# Substitutions in an antibody Fv against an Actinomycetota protein

The starting design is an antibody Fv whose VH loops and VL loops both meet the target, an unannotated protein, or possibly one domain of it, from an Actinomycetota bacterium.

Target sequence: MNADLVAAAIGGALRADSVIFLTDVDGIYRKWPDKSSIIDEISVEDLKSIENSFTDGMIPKVKAAINAIDSGAFSVRITNGTKLDAVLDALDNRGGTVVVA

Starting design: VH: EVQLQESGPSLVKPSQTLSLTCSVTGDSLTERSWSWIRKFPGNKLEYMGYINLVDSTYYHPSLKSRISITRDTSKNQYYLQLNSVTTEDTATYYCARYSSKYWGQGTSVTVSS VL: DIVLTQSPATLSVTPGDSVSLSCRASQSVKKYLHWYQQKSHESPRLLIKYASNLESGIPSRFSGSGSGTDFTLSINSVETEDFGMYFCQQTSNKTQTFGGGTKLEIK

Structure prediction before any mutation:
Amino acid sequence: MNADLVAAAIGGALRADSVIFLTDVDGIYRKWPDKSSIIDEISVEDLKSIENSFTDGMIPKVKAAINAIDSGAFSVRITNGTKLDAVLDALDNRGGTVVVA
Amino acid sequence: EVQLQESGPSLVKPSQTLSLTCSVTGDSLTERSWSWIRKFPGNKLEYMGYINLVDSTYYHPSLKSRISITRDTSKNQYYLQLNSVTTEDTATYYCARYSSKYWGQGTSVTVSS
Amino acid sequence: DIVLTQSPATLSVTPGDSVSLSCRASQSVKKYLHWYQQKSHESPRLLIKYASNLESGIPSRFSGSGSGTDFTLSINSVETEDFGMYFCQQTSNKTQTFGGGTKLEIK
Repeated sequence: MNADLVAAAIGGALRADSVIFLTDVDGIYRKWPDKSSIIDEISVEDLKSIENSFTDGMIPKVKAAINAIDSGAFSVRITNGTKLDAVLDALDNRGGTVVVA
Repeated sequence: EVQLQESGPSLVKPSQTLSLTCSVTGDSLTERSWSWIRKFPGNKLEYMGYINLVDSTYYHPSLKSRISITRDTSKNQYYLQLNSVTTEDTATYYCARYSSKYWGQGTSVTVSS
Repeated sequence: DIVLTQSPATLSVTPGDSVSLSCRASQSVKKYLHWYQQKSHESPRLLIKYASNLESGIPSRFSGSGSGTDFTLSINSVETEDFGMYFCQQTSNKTQTFGGGTKLEIK
């Protein structure tokens, strides 16, 4: 688990029901780098069913999201922590990818 | 802009199968999960189920024996089949993206002899 | 199934009034409660996600509050375009459910 995913997992423990992962990408891509392939919302069960379809840098993000839900978080939002507008949107429950239990 | 449009018959006889189509533009079926929702006379909404990114489905337990949701990604369409309908299945049927932000306009279906 | 009970069933008001609509869940749904408006011959329109998060493009006179089992949709100074049905929805589990609705009508 890289440093980005560790930091987000710690943030999840501080917010018992919801986790925001601040990463280097705008969300979870089905087809990197096609922005239209960013998943908007998905259940953890459905994400597990397609887990093997992800490659490269998406793999650790998908695994971290699944682990956070399995560890008790209701939802995980993955967004780009390097973009102020994406962070503000995430705090407002918009943007990125949201994984729900 | 994501748009969904329901199509299918407005009248179905009891014991027959209701078949509806949702045509999607502005989005790809393979990138999302897709739902069917219906509204009964008297304004009761029921979440019927969804089909996910890899053709796995979830169905409301009360419908599980009669419902089928399928898709054709080459046409960017997904489908509802509801078997053995009764007058209790009279409703307006909506297709919607899983997040429920985008809905079709709805199609009214009456089940009557 | 988690039952959502909306009250009142019908609320008759004059434009300019401020109103509150109630949604009560049979068990905790935490903040996974959403509000929709549906006018005659239209599809539902998402107003509020996660109890209190106003959707983009929705007027600020709409607001939501609550957590757990008791939720409120508030409309500050009702306008004529606000008349119609209002539904709550829970997504805390896979068997998503809707409330029975509140009809907001002109007095």

Each chain is numbered sequentially, without an antibody scheme. Binder residues carry VH or VL, and all others are the target's. In CDR-H1, VH Glu31 pairs with Lys31 and VH Arg32 with Asp40. CDR-H2 covers Ile42, Asp46 and Ile50, while VH Arg97 of CDR-H3 also engages Asp40. VL touches Phe74 and Asn93 and forms salt bridges with Glu41 and Glu45.

All structures and binding outcomes here are computed, not measured. Each trial is compared with the reference, the best design so far.

## 1. VL position 92

Changing VL serine 92 to lysine has a negative predicted effect. The CDR-L3 serine has no stable contact to lose, and the variant cannot be placed reliably on the target, so the cause is unclear.

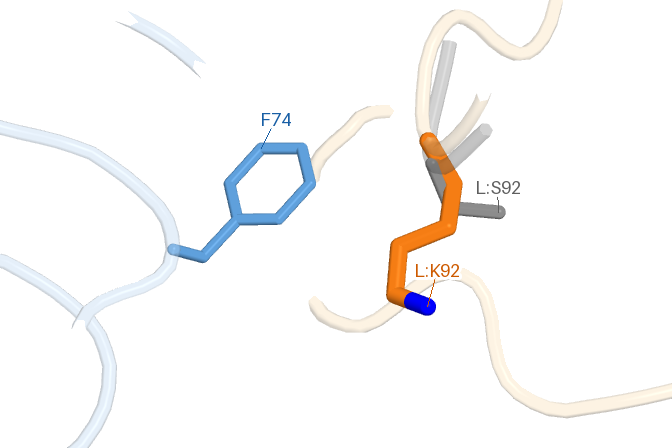
VL serine 92 to lysine near Phe74, overlaid on the earlier pose, with the old side chain gray, the new one orange and the target blue. In every panel, a dashed line is a polar contact in that particular model; the discussion ignores those that don't recur across predictions.

## 2. VL position 53

Predicted affinity falls with VL asparagine 53 to histidine. The asparagine, in CDR-L2, rests against Asn93. A ring may fit less easily there, but the variant's pose is too uncertain to tell.

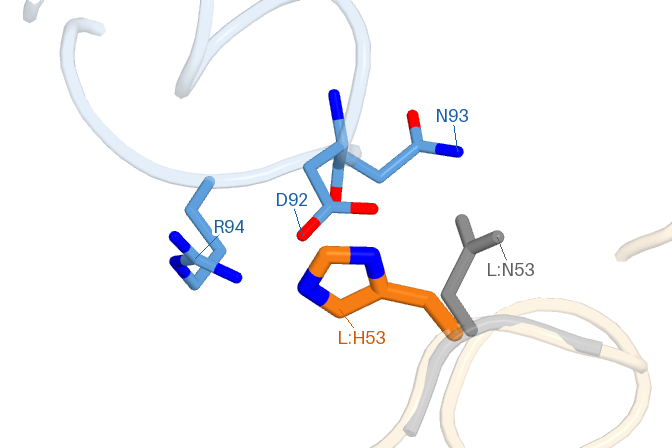
VL asparagine 53 to histidine, overlaid on the earlier pose beside Asp92, Asn93 and Arg94.

## 3. VH position 30 and VL positions 53 and 91

VH threonine 30 to tyrosine, VL asparagine 53 to tyrosine and VL threonine 91 to valine together lower predicted affinity sharply. Originally VH Thr30 grazes Arg30, VL Asn53 touches Asn93 and VL Thr91 has no regular partner. No dependable pose emerges, and no single substitution can be blamed.

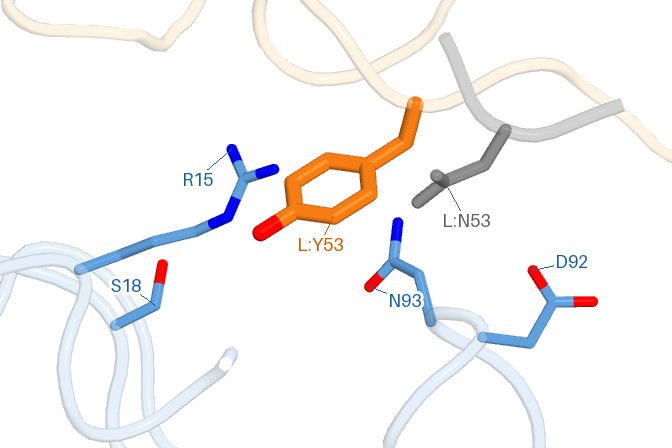
VL asparagine 53 to tyrosine, with Arg15, Ser18, Asp92 and Asn93.

## 4. VH position 31

With VH glutamate 31 to tyrosine, predicted affinity rises. The glutamate lies against Arg30 and Ser37 and forms a salt bridge with Lys31, whereas the tyrosine packs against all of them. Broad aromatic contact with the long basic side chains seems worth more than an exposed charge pair, even though VH Arg32 loses its bridge to Asp40 and VH Leu53 leaves Ile42. The variant becomes the reference.

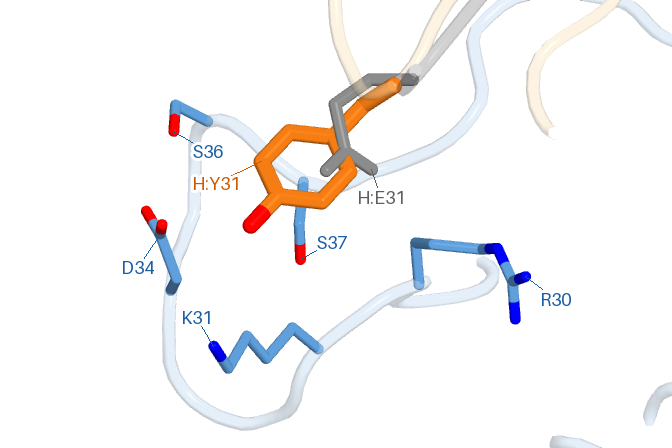
VH glutamate 31 to tyrosine among Arg30, Lys31, Asp34, Ser36 and Ser37.

## 5. VH position 54

The predicted effect of VH valine 54 to serine is positive. The CDR-H2 valine packs against Ile50, while the serine only brushes Ser49 and Ile50. Hydrogen bonds appear nearby, from the VH Thr30 backbone to Arg30, VH Tyr31 to Asp34 and VH Asn52 to Ser49. The smaller, polar residue may let both loops settle more closely, and it is carried forward.

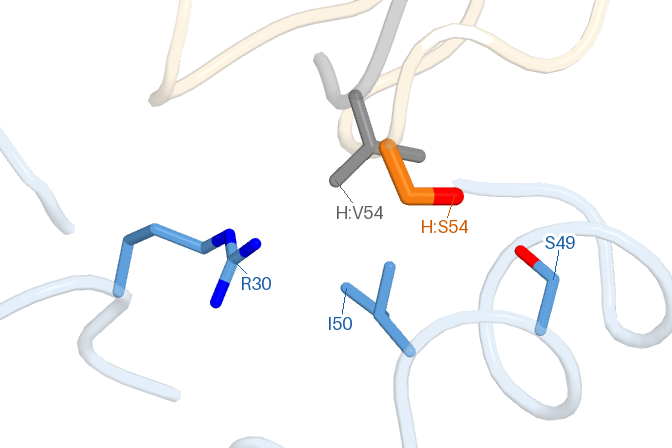
VH valine 54 to serine, with Arg30, Ser49 and Ile50.

## 6. VH position 33 and VL positions 30 and 54

Combining VH serine 33 to threonine, VL lysine 30 to glycine and VL leucine 54 to arginine makes predicted affinity fall. The contacts offer no explanation: VH position 33 still skims Asp46, VL position 30 remains without a stable partner, and VL position 54 keeps its backbone hydrogen bond to Arg94.

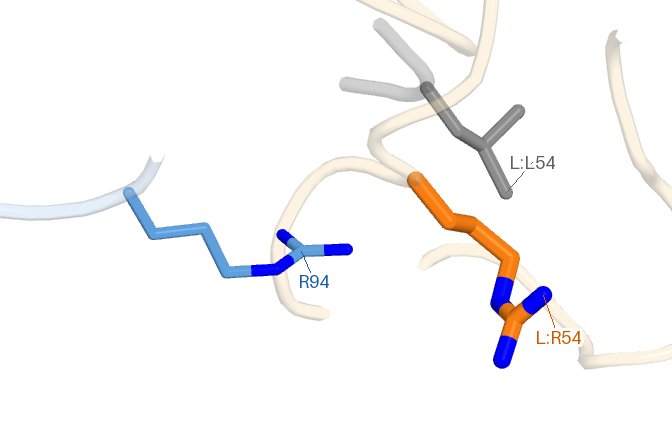
VL leucine 54 to arginine beside Arg94.

## 7. VL position 54

Alone, VL leucine 54 to arginine leaves predicted affinity essentially unchanged. The backbone bond to Arg94 disappears in this model at no evident cost. The previous loss therefore probably involves the other substitutions in that trial. The reference keeps its leucine.

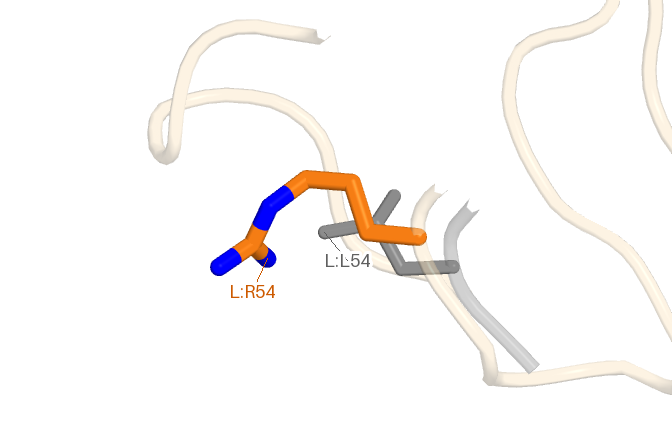
VL leucine 54 to arginine, with no target residue close enough to draw.

## 8. VL position 56

The predicted effect of VL serine 56 to asparagine is neutral. The asparagine reaches Arg94, which the CDR-L2 serine does not, but VH Asn52 loses its bond to Ser49 and VL Tyr32 its contact with Val100. These changes may cancel, and the substitution is not retained.

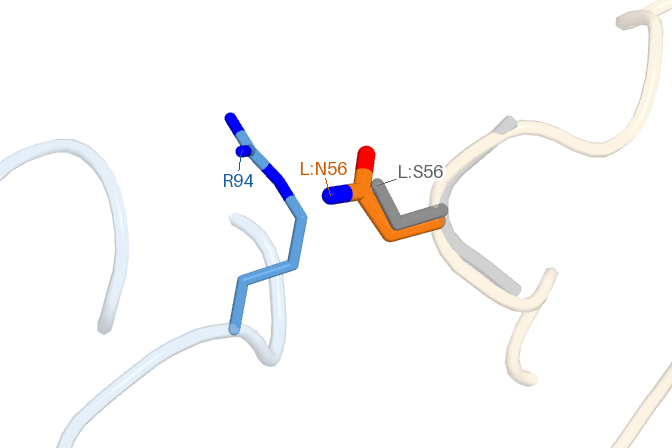
VL serine 56 to asparagine next to Arg94.

## 9. VH positions 31 and 32 and VL position 53

VH tyrosine 31 to serine, VH arginine 32 to histidine and VL asparagine 53 to threonine have a strongly negative predicted effect. The serine bonds to the Ser37 backbone but gives up the tyrosine's broad packing and its bond to Asp34. The histidine trades bonds to the Ser36 and Ile38 backbone for contacts with Ile39 and Asp40. The threonine touches Asn93 without the asparagine's hydrogen bond. Asp46 also exchanges VH Tyr50 for VH Ser33, so several losses could contribute.

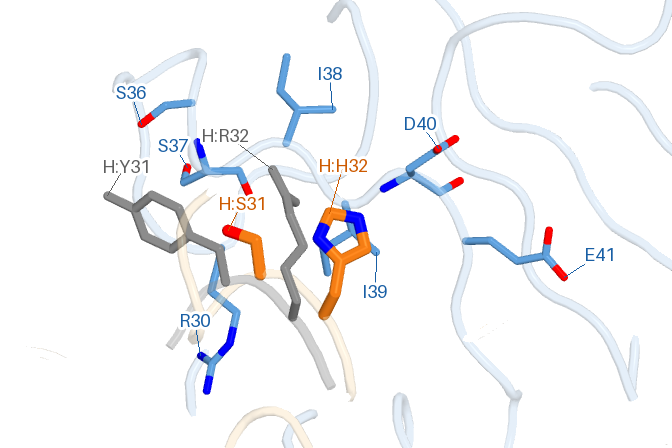
VH tyrosine 31 to serine and arginine 32 to histidine, with Arg30 and the stretch from Ser36 to Glu41.

## 10. VL positions 53, 54 and 55

Predicted affinity rises when VL asparagine 53 to threonine, leucine 54 to arginine and glutamate 55 to methionine are combined. The threonine replaces a hydrogen bond to Asn93 with one to the Asp92 backbone and packs against Asn93 and Arg94. VL position 54 keeps its backbone bond to Arg94, VL position 55 still only grazes that residue, and VL Tyr32 leaves Val100. The threonine's fit is a plausible cause, but it is not isolated. All three substitutions enter the reference.

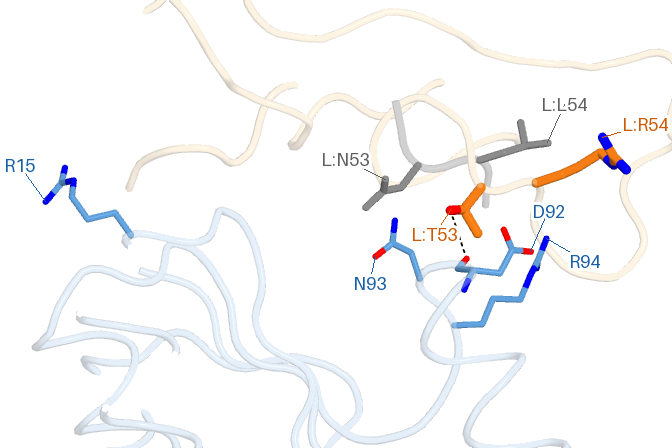
VL asparagine 53 to threonine and leucine 54 to arginine, with Arg15, Asp92, Asn93 and Arg94.

## 11. VH position 50 and VL positions 30 and 92

The predicted effect is negative for VH tyrosine 50 to histidine with VL lysine 30 to glycine and VL serine 92 to lysine. The CDR-H2 tyrosine packs against Asp46 and hydrogen-bonds to it, and the histidine does neither. The glycine removes a contact that VL Lys30 now makes with Phe74, while VL position 92 stays unengaged. Either loss could matter.

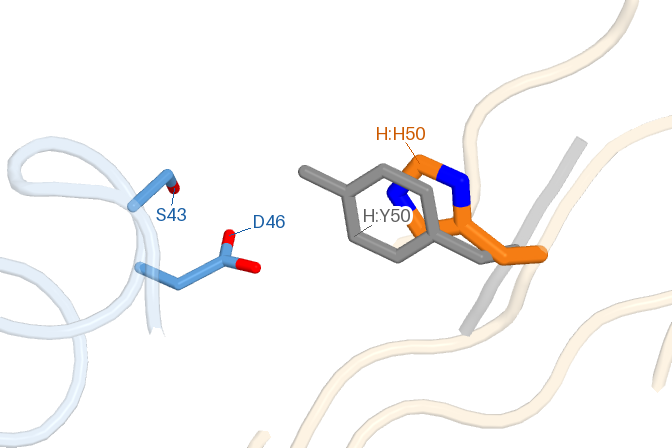
VH tyrosine 50 to histidine near Ser43 and Asp46.

## 12. VH position 58

VH tyrosine 58 to asparagine makes no appreciable difference to predicted affinity. Neither side chain holds a contact with the target, suggesting that this end of CDR-H2 lies outside the interface. The reference stands.

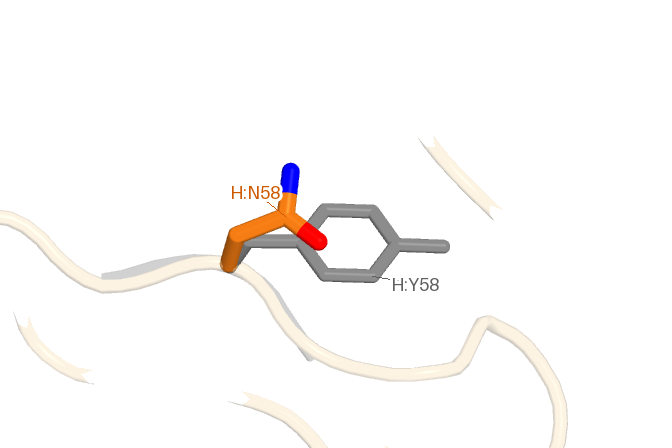
VH tyrosine 58 to asparagine, with no target residue near enough to show.

## 13. VH position 32 and VL positions 30 and 53

With VH arginine 32 to glutamine, VL lysine 30 to tyrosine and VL threonine 53 to tyrosine, predicted affinity falls. The pose moves. The glutamine bonds to the backbone of Ile38 and Asp40 instead of Ser36 and Ile38, VL Tyr30 only brushes Phe74, and VL Tyr53 leaves Asp92, Asn93 and Arg94 for Asp17 and Ser18. VH Leu53 and VH Arg97 gain packing, apparently too little to offset these changes and the lost CDR-H1 bonds to Arg30 and Asp34.

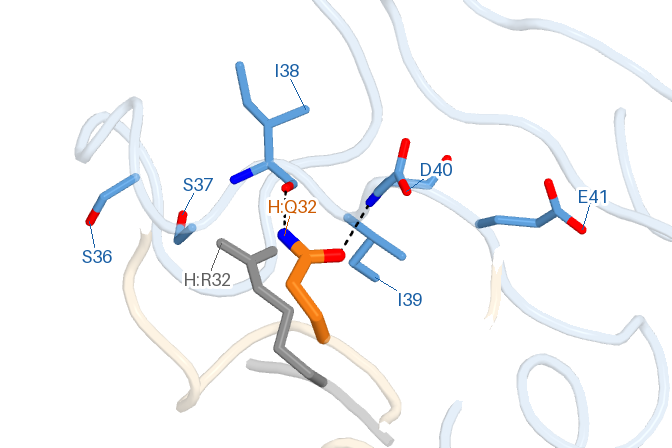
VH arginine 32 to glutamine along the stretch from Ser36 to Glu41.

## 14. VH positions 32 and 98 and VL position 54

VH arginine 32 to histidine, VH tyrosine 98 to asparagine and VL arginine 54 to leucine cause a large fall in predicted affinity. The shorter histidine loses the arginine's bonds to the Ser36 and Ile38 backbone. In CDR-H3, the asparagine forfeits light contact with Glu41 and Ser43, and VH Ser99 also leaves Glu41. The leucine preserves the backbone bond to Arg94, so the VH substitutions are the likelier causes.

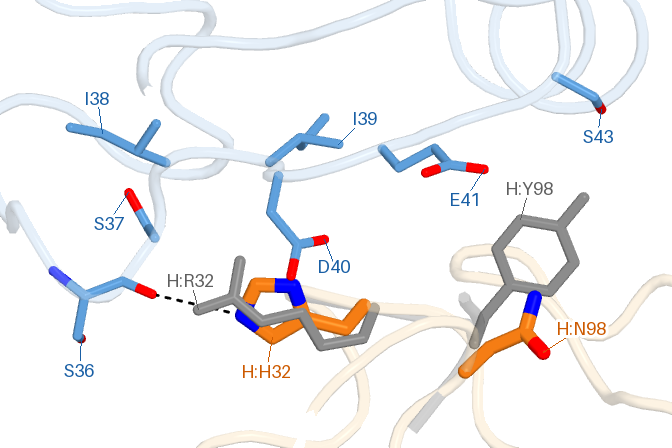
VH arginine 32 to histidine and tyrosine 98 to asparagine, with Ser36 through Glu41 and Ser43.

## 15. VH positions 31 and 53 and VL position 53

The predicted effect of VH tyrosine 31 to phenylalanine, VH leucine 53 to glutamate and VL threonine 53 to asparagine is strongly negative. Phenylalanine keeps the packing but lacks the hydroxyl that bonds to Asp34. Glutamate occupies the leucine's place against Ile42 and Ile50, putting a charge on a hydrophobic patch and close to the like-charged Asp46. Asparagine retains only the Asn93 contact. Each could contribute, and a new bond from VL Tyr32 to the Ala101 backbone does not compensate.

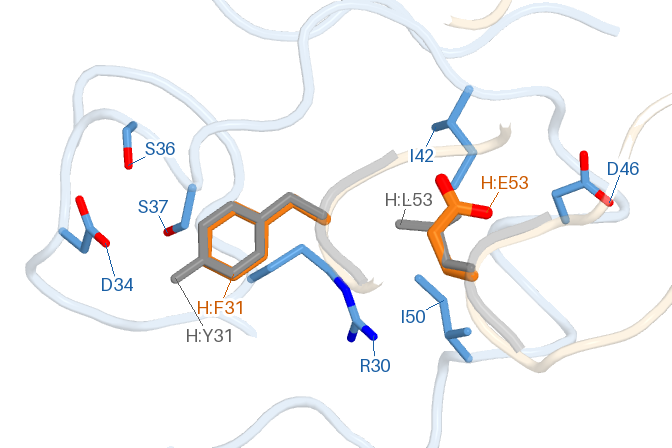
VH tyrosine 31 to phenylalanine and leucine 53 to glutamate, with Arg30, Asp34, Ile42, Asp46 and Ile50.

## 16. VH position 50

On its own, VH tyrosine 50 to histidine makes predicted affinity fall steeply. Both the packing and the hydrogen bond to Asp46 vanish, probably because histidine cannot reach as far as the tyrosine hydroxyl. The contacts do not explain why the loss exceeds that in trial 11.

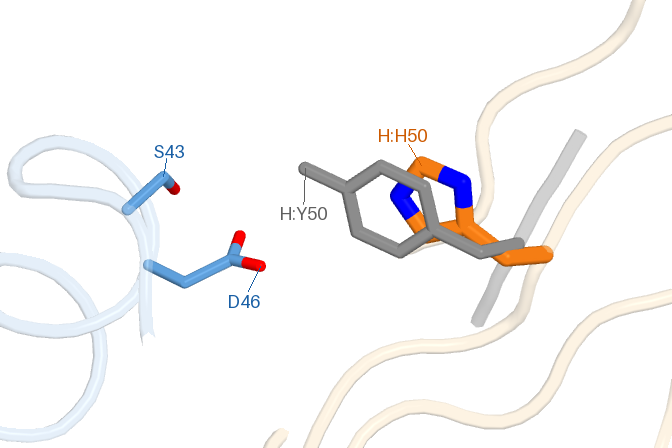
VH tyrosine 50 to histidine, with Ser43 and Asp46.

## The final design and the target's preferences

The best design is the reference from trial 10, carrying VH Tyr31 and Ser54 and VL Thr53, Arg54 and Met55. Its predicted affinity is far above that of the start, and its interface is modelled with confidence.

Final design: VH: EVQLQESGPSLVKPSQTLSLTCSVTGDSLTYRSWSWIRKFPGNKLEYMGYINLSDSTYYHPSLKSRISITRDTSKNQYYLQLNSVTTEDTATYYCARYSSKYWGQGTSVTVSS VL: DIVLTQSPATLSVTPGDSVSLSCRASQSVKKYLHWYQQKSHESPRLLIKYASTRMSGIPSRFSGSGSGTDFTLSINSVETEDFGMYFCQQTSNKTQTFGGGTKLEIK

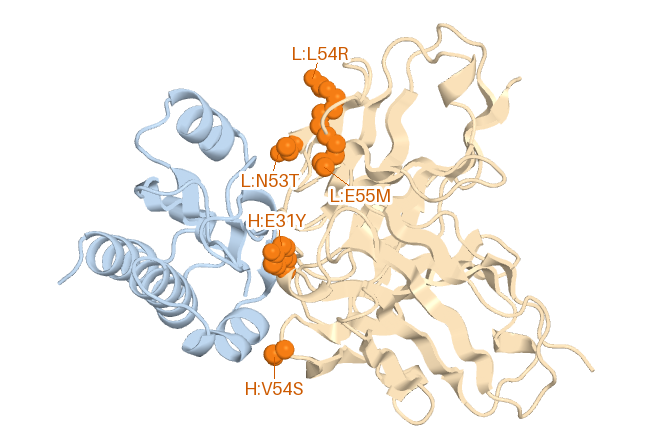
The final complex, with the target pale blue, the binder pale orange and the substituted side chains as orange spheres.

The predictions favor tyrosine at VH position 31, spread over Arg30, Lys31, Ser36 and Ser37, and at VH position 50, where it joins VH Asn52 in holding Asp46. They favor small, polar VH Ser54, which bonds to Ser49 in the final model. Evidence from combined substitutions also supports a long hydrogen-bond donor at VH position 32, a hydrophobic residue at VH position 53 and a compact threonine at VL position 53. Salt bridges from VH Arg97, VL Lys49 and VL Lys94 to Asp40, Glu41 and Glu45 persist, though their importance is untested.

The predictions argue against histidine at VH position 50, a ring at VL position 53 and lysine at VL position 92. Less certainly, they discourage shortening VH Arg32 or placing a negative charge beside Asp46.